Scientist: The site on this putative pterin-4-alpha-carbinolamine dehydratase is mostly helical, with charged and amide side chains beside alanines, leucines and prolines. How does an antibody Fv cover the nonpolar surface while satisfying the polar groups?

The target is: MATKLGEKEIENALKNLPGWQLTQGRIEKTYKFDSYAHGVSFAVRVALLAEKTNHHPDSLEIMWGRVKVAYVTHSAGGVTPLDLEAAAQVDALA

The starting Fv is: VH: QVQLQQSGPRLVRPSQTLSLTCAISGDSISSRLSLWSWIRQSPSRGLEWLGRTFYAGGGRNDYAVSVKSRITVNPDTSRNQFTLQLNSVTPEDTALYYCARSPLTSNAFDIWGQGTLVTVSS VL: QSALTQPASVSGSPGQSITISCTGTSSLIGDNDVLSWYQQHPDKAPKVLLYEVSKRPSGVSSRFSGSKSGNTASLTISGLQAEDQADYHCSSLTDDRTFVFGGGTKLTVL

A model of the two together, with the target as the first chain:
């Protein structure tokens, strides 16, 4: 069962998750890639991870040479430990 | 009730590898919001954080610059423990070694092992 | 020499209040709330007293309080007791995801 985290708790946790930022109530990170195809490959792996863990990004955006991943737990009304776990797991895929 | 129990040799010769084990009870090494550290203490340097492992999906390690070339911290989920390996030790590595847990959200070492005094000498 | 500077020793009498300082940089203290304090009795492992500058874990006496001003963090112990005689350490998380400890302060209760 996931509990909404306070903003200071989130910011302190993000010190351990380089490139993740708290923006408009979500945690987000943009990954850069040498090609569109590498970005698509990464995004597919993120989506498959989400299916395996049953916790999905709020958004997963494939752009030219970049992929943006965002997490929030809507049922809790904010960022929870599940979102922080997911962020760490996504970093391990990159 | 979380406890960290340390084990390993108390005497290591110069140039060898120092290996210590930290066994976890009452919590899991695979707890995805906990980080697992090694910290040592000596009269000349006080408390010195060495490195940690973060299990979240793949095991990510952070190491102190002073030991980065010689240190490995390994999680072992099957035995619910993690290990320190410090290569090429010298007498300056003589210290009291601790393992410790920290939550991702506080970054404070809230549980410590009992300590293992390791002497490096011939 | 540690990047976090603490006085080597402080002393006080039972019932008094004392303060232990921990001075660093803006990246370690001034702009950084990941700052913790530990108490260590002889032959024992450190025990966390405060985290996030001023938060007390469950079971830690309200006689221990924390604050910071500029690049200096402070641990204040009120109502000093004999059992408060111990070493005290501050720590901070760096921008590079490493931890730094202060050199430690020996508190003597006279």
């Amino acid at each position: 069962m996931a509990t909404k985290l306070g903003e200071k708790e989130i910011e302190n946790a993000l010190k351990n998750l380089p490139g993740w930022q708290l923006t408009q109530g979500r945690i987000e990170k943009t990954y850069k890639f040498d090609s569109y195809a590498h970005g698509v490959s990464f995004a597919v792996r993120v989506a498959l991870l989400a299916e395996k863990t049953n916790h999905h990004p709020d958004s997963l955006e494939i752009m030219w040479g970049r992929v943006k991943v965002a997490y929030v737990t809507h049922s809790a009304g904010g960022v929870t430990p599940l979102d922080l776990e997911a962020a760490a797991q996504v970093d391990a895929l990159a | 009730q979380v406890q960290l129990q340390q084990s390993g040799p108390r005497l290591v010769r110069p140039s060898q590898t120092l290996s210590l084990t930290c066994a976890i009870s009452g919590d899991s090494i695979s707890s995805r919001l906990s980080l697992w550290s090694w910290i040592r203490q000596s009269p000349s340097r006080g408390l010195e954080w060495l490195g940690r492992t973060f299990y979240a999906g793949g095991g990510r390690n952070d190491y102190a610059v002073s030991v980065k070339s010689r240190i490995t911290v390994n999680p072992d989920t099957s035995r619910n423990q993690f290990t320190l390996q410090l290569n090429s030790v010298t007498p300056e590595d003589t210290a009291l070694y601790y393992c410790a847990r920290s939550p991702l959200t506080s970054n404070a070492f809230d549980i410590w092992g009992q300590g293992t005094l390791v002497t490096v000498s011939s | 020499q540690s990047a976090l500077t603490q006085p080597a020793s402080v002393s006080g009498s039972p019932g008094q209040s004392i303060t232990i300082s921990c001075t660093g940089t803006s990246s370690l203290i001034g702009d950084n709330d990941v700052l913790s304090w530990y108490q260590q009795h002889p032959d024992k492992a450190p025990k966390v007293l405060l985290y996030e500058v001023s938060k007390r874990p469950s079971g830690v006496s309200s006689r221990f309080s924390g604050s910071k001003s500029g690049n200096t963090a402070s641990l204040t112990i009120s109502g000093l007791q004999a059992e408060d005689q111990a070493d005290y350490h501050c720590s901070s998380l760096t921008d590079d995801r490493t931890f730094v400890f202060g050199g430690g302060t020996k508190l003597t209760v006279l």

Colleague: Every structure and effect here comes from a computational prediction, with no binding measured. Numbering runs sequentially along each chain, without an antibody scheme. Binder residues carry VH or VL, and the others are the target's. Each variant is built on and compared with the best design so far, the reference.

Scientist: Does VH F54G with VL V34W make the Fv bind better?

Colleague: No, it is predicted to bind far worse. In the reference, VH F54 rests on target A88, and VL V34 on N12 and K15. The variant has no reliable placement, so its contacts are unknown. Removing one ring may leave a gap, and adding another may crowd the helix, but either could be responsible.

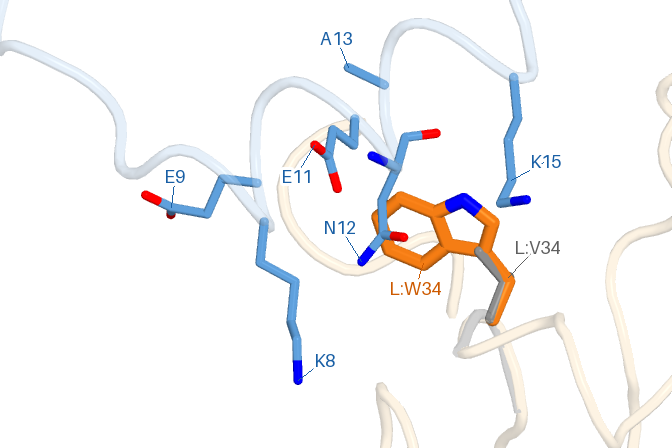
VL V34W is laid onto the reference pose near target K8, E9, N12 and K15, with the old side chain gray, the new one orange and target residues blue. These views use one predicted model apiece and draw its polar contacts as dashes; only those that persist from model to model count as bonds in the text.

Scientist: Do VH R32Y and VH L104T impair binding?

Colleague: No, predicted binding is left intact, and the reference stays. The tyrosine keeps the arginine's contact with E85 and adds A88 and Q89. The threonine gives up the leucine's packing against N16 and L84 but stays on A13, where the two backbones form a hydrogen bond. Gains and losses may cancel.

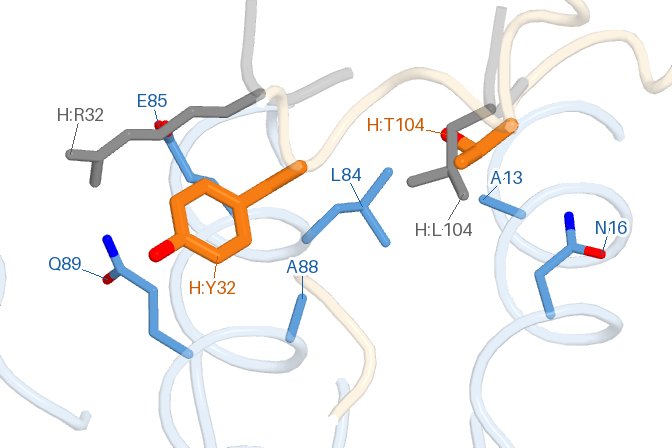
VH L104T and VH R32Y appear with target A13, N16, L84, E85, A88 and Q89.

Scientist: Is binding impaired by VH L35F?

Colleague: No, it's preserved in the prediction. The leucine has no consistent contact, while phenylalanine reaches N16. A ring against that polar side chain apparently adds little, and it isn't kept.

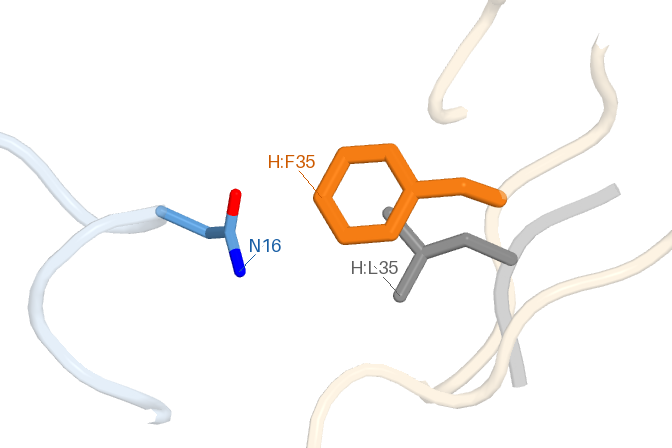
VH L35F is shown beside target N16.

Scientist: In the model, do VH R60V and VH L104I tighten or loosen the complex?

Colleague: Neither; the modelled strength is about the same, so the reference stands. Valine loses the arginine's hydrogen bond to the N16 backbone. Isoleucine keeps A13 and N16 and trades L84 for L17, while VL N32 gains a hydrogen bond to K15. The arginine's bond seems dispensable in this combination.

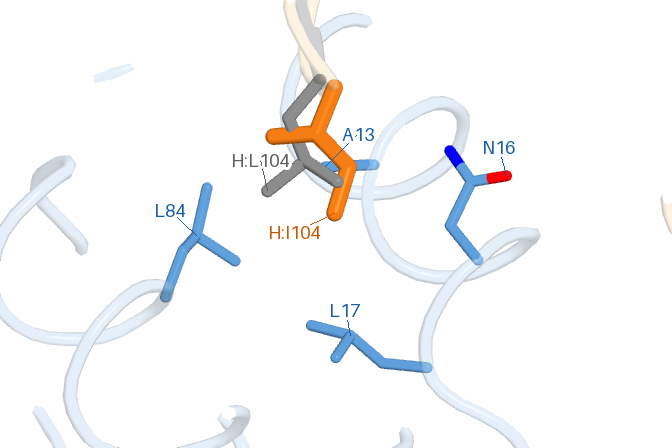
VH L104I appears with target A13, N16, L17 and L84.

Scientist: Does VH T105W, in CDR-H3, improve binding?

Colleague: No, predicted binding is worse. The threonine only grazes L5, E9, N12, A13 and L84. Tryptophan presses against E9 and P81, and VL K55 gains a salt bridge to E9. However, the hydrogen bonds from VH R60 to N16 and VL E52 to N12 disappear, and VL E52 sits near the similarly charged E9. The large ring probably displaces its neighbours.

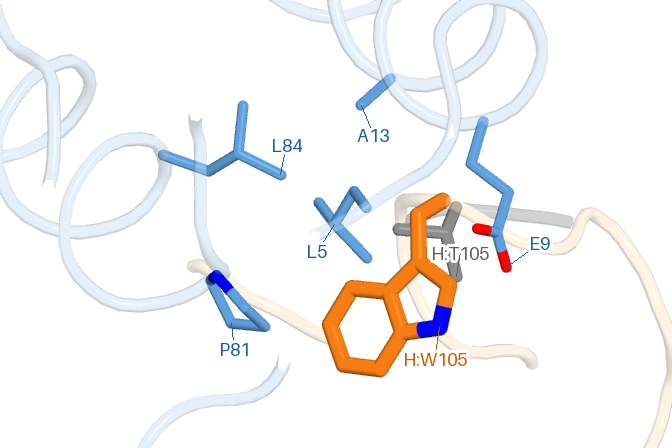
VH T105W is shown among target L5, E9, A13, P81 and L84.

Scientist: Does VH T105N impair binding?

Colleague: No, binding is expected to stay about the same. Like threonine, asparagine merely brushes L5, E9, A13 and L84, so one small polar residue seems as good as the other. Added contacts from VL to K8 and K15 bring no clear benefit, and the starting design remains the reference.

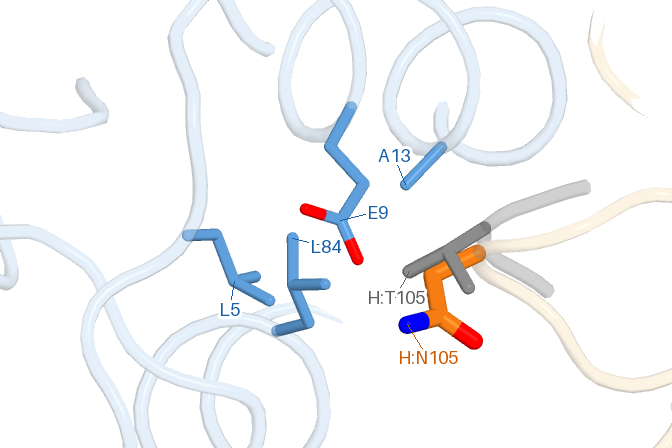
VH T105N is shown near target L5, E9, A13 and L84.

Scientist: Is binding impaired by VH R32L with VH T105I?

Colleague: Not at all; it's predicted to be enhanced, and both enter the reference. Leucine keeps the contact with E85 and adds Q89. Isoleucine settles against P81 and L84, where threonine offered little. A moderately sized aliphatic group plausibly suits that nonpolar patch, though neither mutation is tested alone. The gain comes despite VL E52 losing its bond to N12.

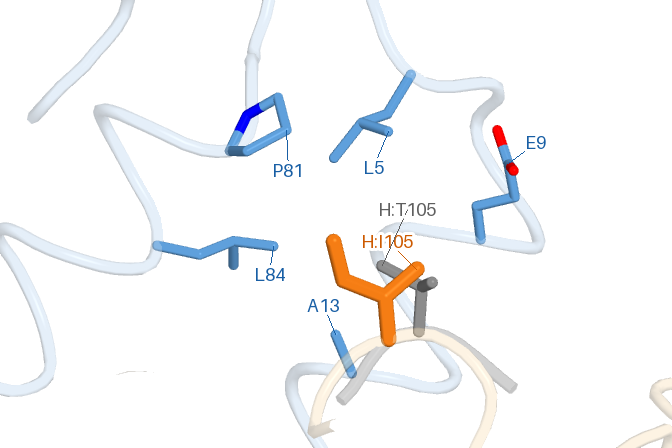
VH T105I appears with target L5, E9, A13, P81 and L84.

Scientist: Do VH R60S and VL N32D tighten or loosen the modelled complex?

Colleague: They loosen it in the model, so neither is kept. Serine loses the arginine's hydrogen bond to the N16 backbone and its contact with P18. Aspartate turns a hydrogen bond with K15 into a salt bridge, and VL D95 also pairs with that lysine. Such pairs may scarcely repay the cost of shedding water. Since the earlier variant with valine at VH 60 holds up, I can't simply blame the missing arginine.

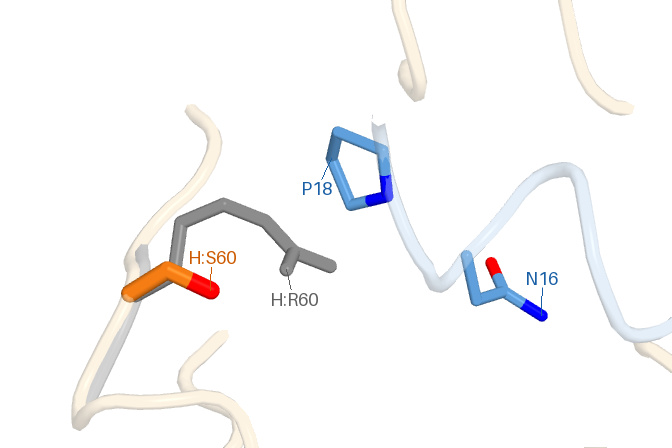
VH R60S is shown beside target N16 and P18.

Scientist: Does VH S34L, in CDR-H1, make it bind better?

Colleague: Yes, predicted binding goes up, and this becomes the reference. Neither serine nor leucine makes a lasting target contact, so direct packing doesn't explain it. Elsewhere, VH L33 regains P81, VH F54 regains A88, and VL E52 bonds to N12 again. The leucine may help position the loop.

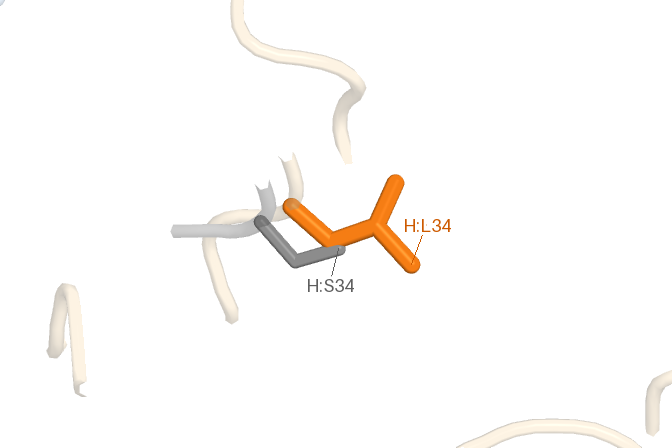
VH S34L is shown with no target residue close enough to draw.

Scientist: Does VH L32Y impair binding?

Colleague: No, computed binding is essentially unchanged, and leucine stays. It lies against E85 and Q89, whereas tyrosine covers A88 and Q89. VH A56 picks up A88, but VH F54 loses it and VH L33 loses P81. That looks like an even exchange.

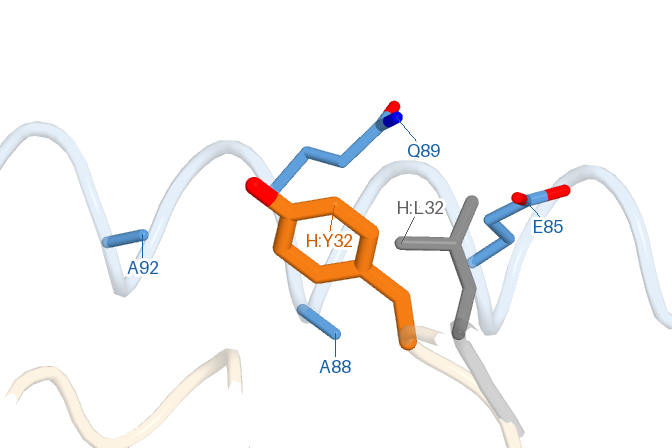
VH L32Y appears with target E85, A88, Q89 and A92.

Scientist: Is binding impaired by VH L33F?

Colleague: Yes, severely, in the prediction. In this reference, leucine fits against P81, L84 and E85. Phenylalanine keeps P81 and E85 but misses L84, and the hydrogen bonds from VH R60 and VL E52 vanish. Both side chains are hydrophobic, so shape is the likely issue: a flat ring may not sit where a branched chain does.

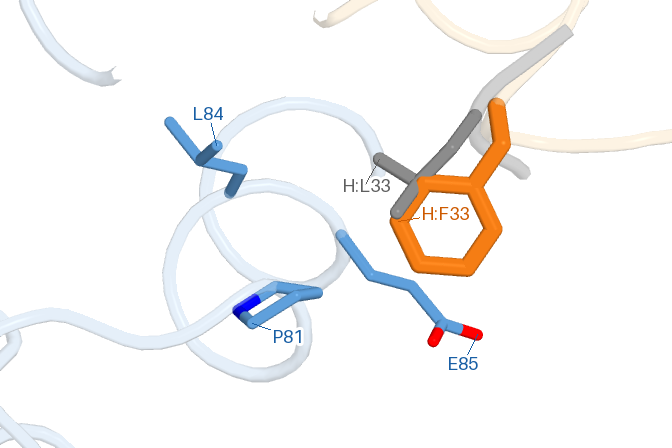
VH L33F is shown against target P81, L84 and E85.

Scientist: Do VH I105Y and VL E52L tighten or loosen the complex?

Colleague: They greatly loosen the modelled complex. The isoleucine's packing with L5, P81 and L84 gives way to a backbone hydrogen bond between the tyrosine and N12. At VL 52, leucine touches E9 and N12 but cannot make the glutamate's hydrogen bond. Either could hurt, although the tryptophan result also suggests that large rings suit VH 105 poorly.

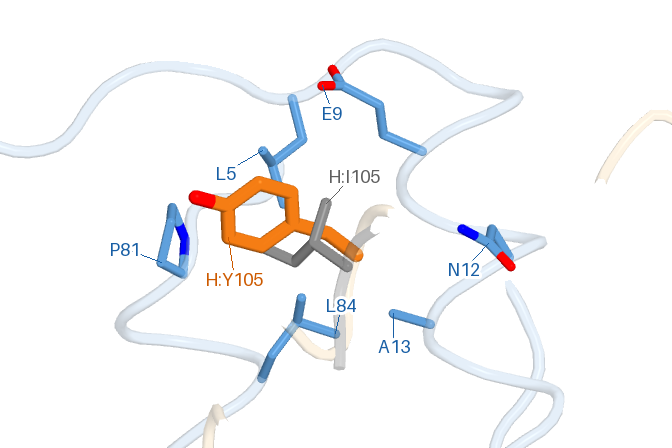
VH I105Y appears with target L5, E9, N12, A13, P81 and L84.

Scientist: Does VH L33W with VL L93H give better binding?

Colleague: No, predicted binding is much worse. Tryptophan, like phenylalanine, retains P81 and E85 but loses L84. Histidine keeps the leucine's contact with K15, while VH L104 loses A13 and L17. This fits a poor tolerance for rings at VH 33, though the histidine may contribute.

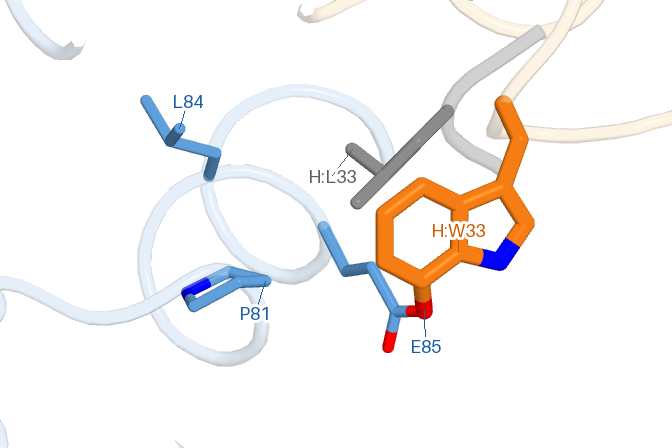
VH L33W is shown against target P81, L84 and E85.

Scientist: Do VH N107D and VL N32G impair binding?

Colleague: Yes, binding is predicted to be badly impaired, with no dependable pose to inspect. In the reference, VH N107 hydrogen-bonds to N16 and the backbone of N12, while VL N32 only skims K15. Aspartate lacks the amide's donor group and adds a charge, which could disrupt those bonds. Glycine could also make CDR-L1 more flexible, and the pair doesn't separate these effects.

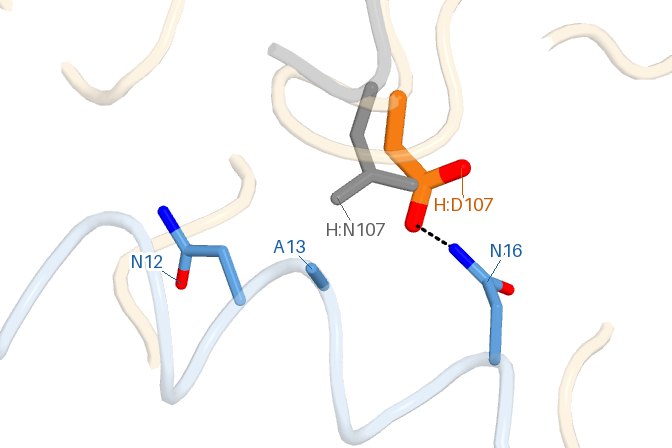
VH N107D appears with target N12, A13 and N16.

Scientist: Is binding impaired by VH L32Y with VH A56G?

Colleague: No, the model has it enhanced, and both are carried forward. Tyrosine again exchanges E85 for A88 and keeps Q89. The alanine lightly touches A88, Q89 and A92, and glycine only A88. Because the tyrosine alone is neutral on this same reference, the glycine appears to matter, by itself or in partnership. It might give the ring room or let CDR-H2 relax, but the contacts, several of which are lost elsewhere, don't explain the gain.

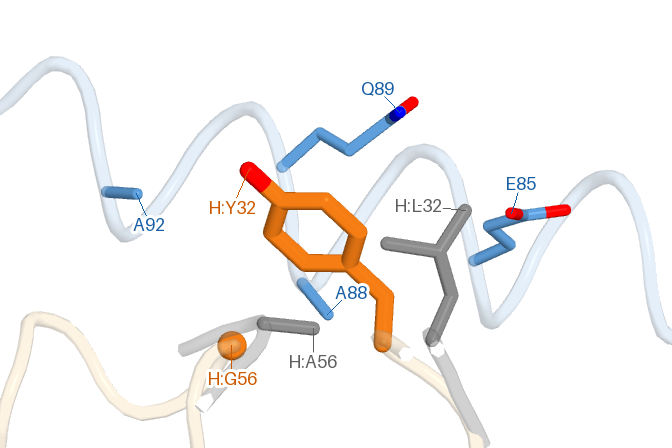
VH L32Y and VH A56G appear with target E85, A88, Q89 and A92.

Scientist: Do VH L33V and VL R97I tighten or loosen the complex?

Colleague: They loosen the predicted complex, so the reference stays. The shorter valine keeps E85 but loses L84. The arginine lies along K15, N16 and P18, whereas isoleucine hardly reaches K15. Lost reach at either position may be the cause, and new contacts from VH L104 evidently don't compensate.

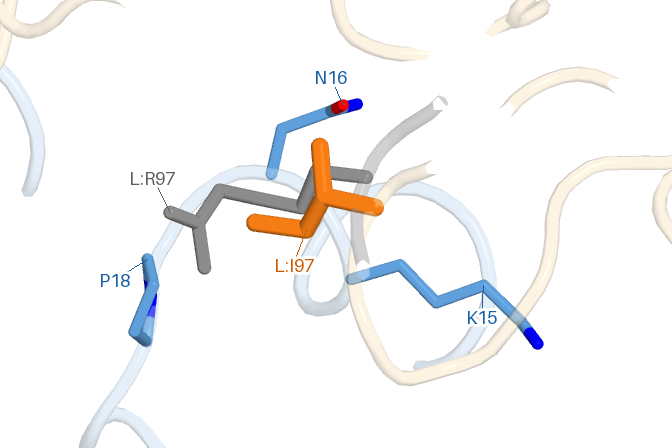
VL R97I is shown near target K15, N16 and P18.

Scientist: Which design comes out best overall?

Colleague: The one carrying VH R32Y, VH S34L, VH A56G and VH T105I, with VL unchanged. It is predicted to bind far better than the start, and its interface is modelled with confidence.

Its sequence is: VH: QVQLQQSGPRLVRPSQTLSLTCAISGDSISSYLLLWSWIRQSPSRGLEWLGRTFYGGGGRNDYAVSVKSRITVNPDTSRNQFTLQLNSVTPEDTALYYCARSPLISNAFDIWGQGTLVTVSS VL: QSALTQPASVSGSPGQSITISCTGTSSLIGDNDVLSWYQQHPDKAPKVLLYEVSKRPSGVSSRFSGSKSGNTASLTISGLQAEDQADYHCSSLTDDRTFVFGGGTKLTVL

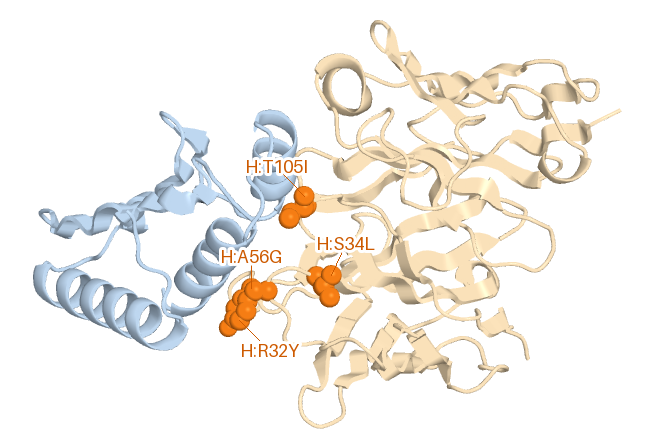
The whole complex shows the target in pale blue and the binder in pale orange, with side chains that differ from the start as orange spheres.

Scientist: So what does this target want from a binder?

Colleague: The predictions favor medium-sized aliphatic side chains around target L84: leucine at VH 33, and isoleucine at VH 105, which also reaches L5 and P81. Nearby, they favor tyrosine at VH 32 over A88 and Q89 when paired with glycine at VH 56, plus leucine at VH 34, which seems to act indirectly.

On the polar side, they favor keeping hydrogen-bonding partners, with VH N107 at N12 and N16, and VH R52 at N16. VL D33 and VL K55 supply opposite charges to K8 and E9. Aliphatic VL V34 and VL L93 lie against K15, and the long VL R97 spans K15, N16 and P18.

They argue against aromatic rings at VH 33 and VH 105. More tentatively, since these mutations come in pairs, they discourage shortening VH L33 or VL R97, stripping VH F54, enlarging VL V34 or making VH N107 acidic. Extra salt bridges to K15 appear only in variants predicted to bind worse, so added charge pairing seems no substitute for fit.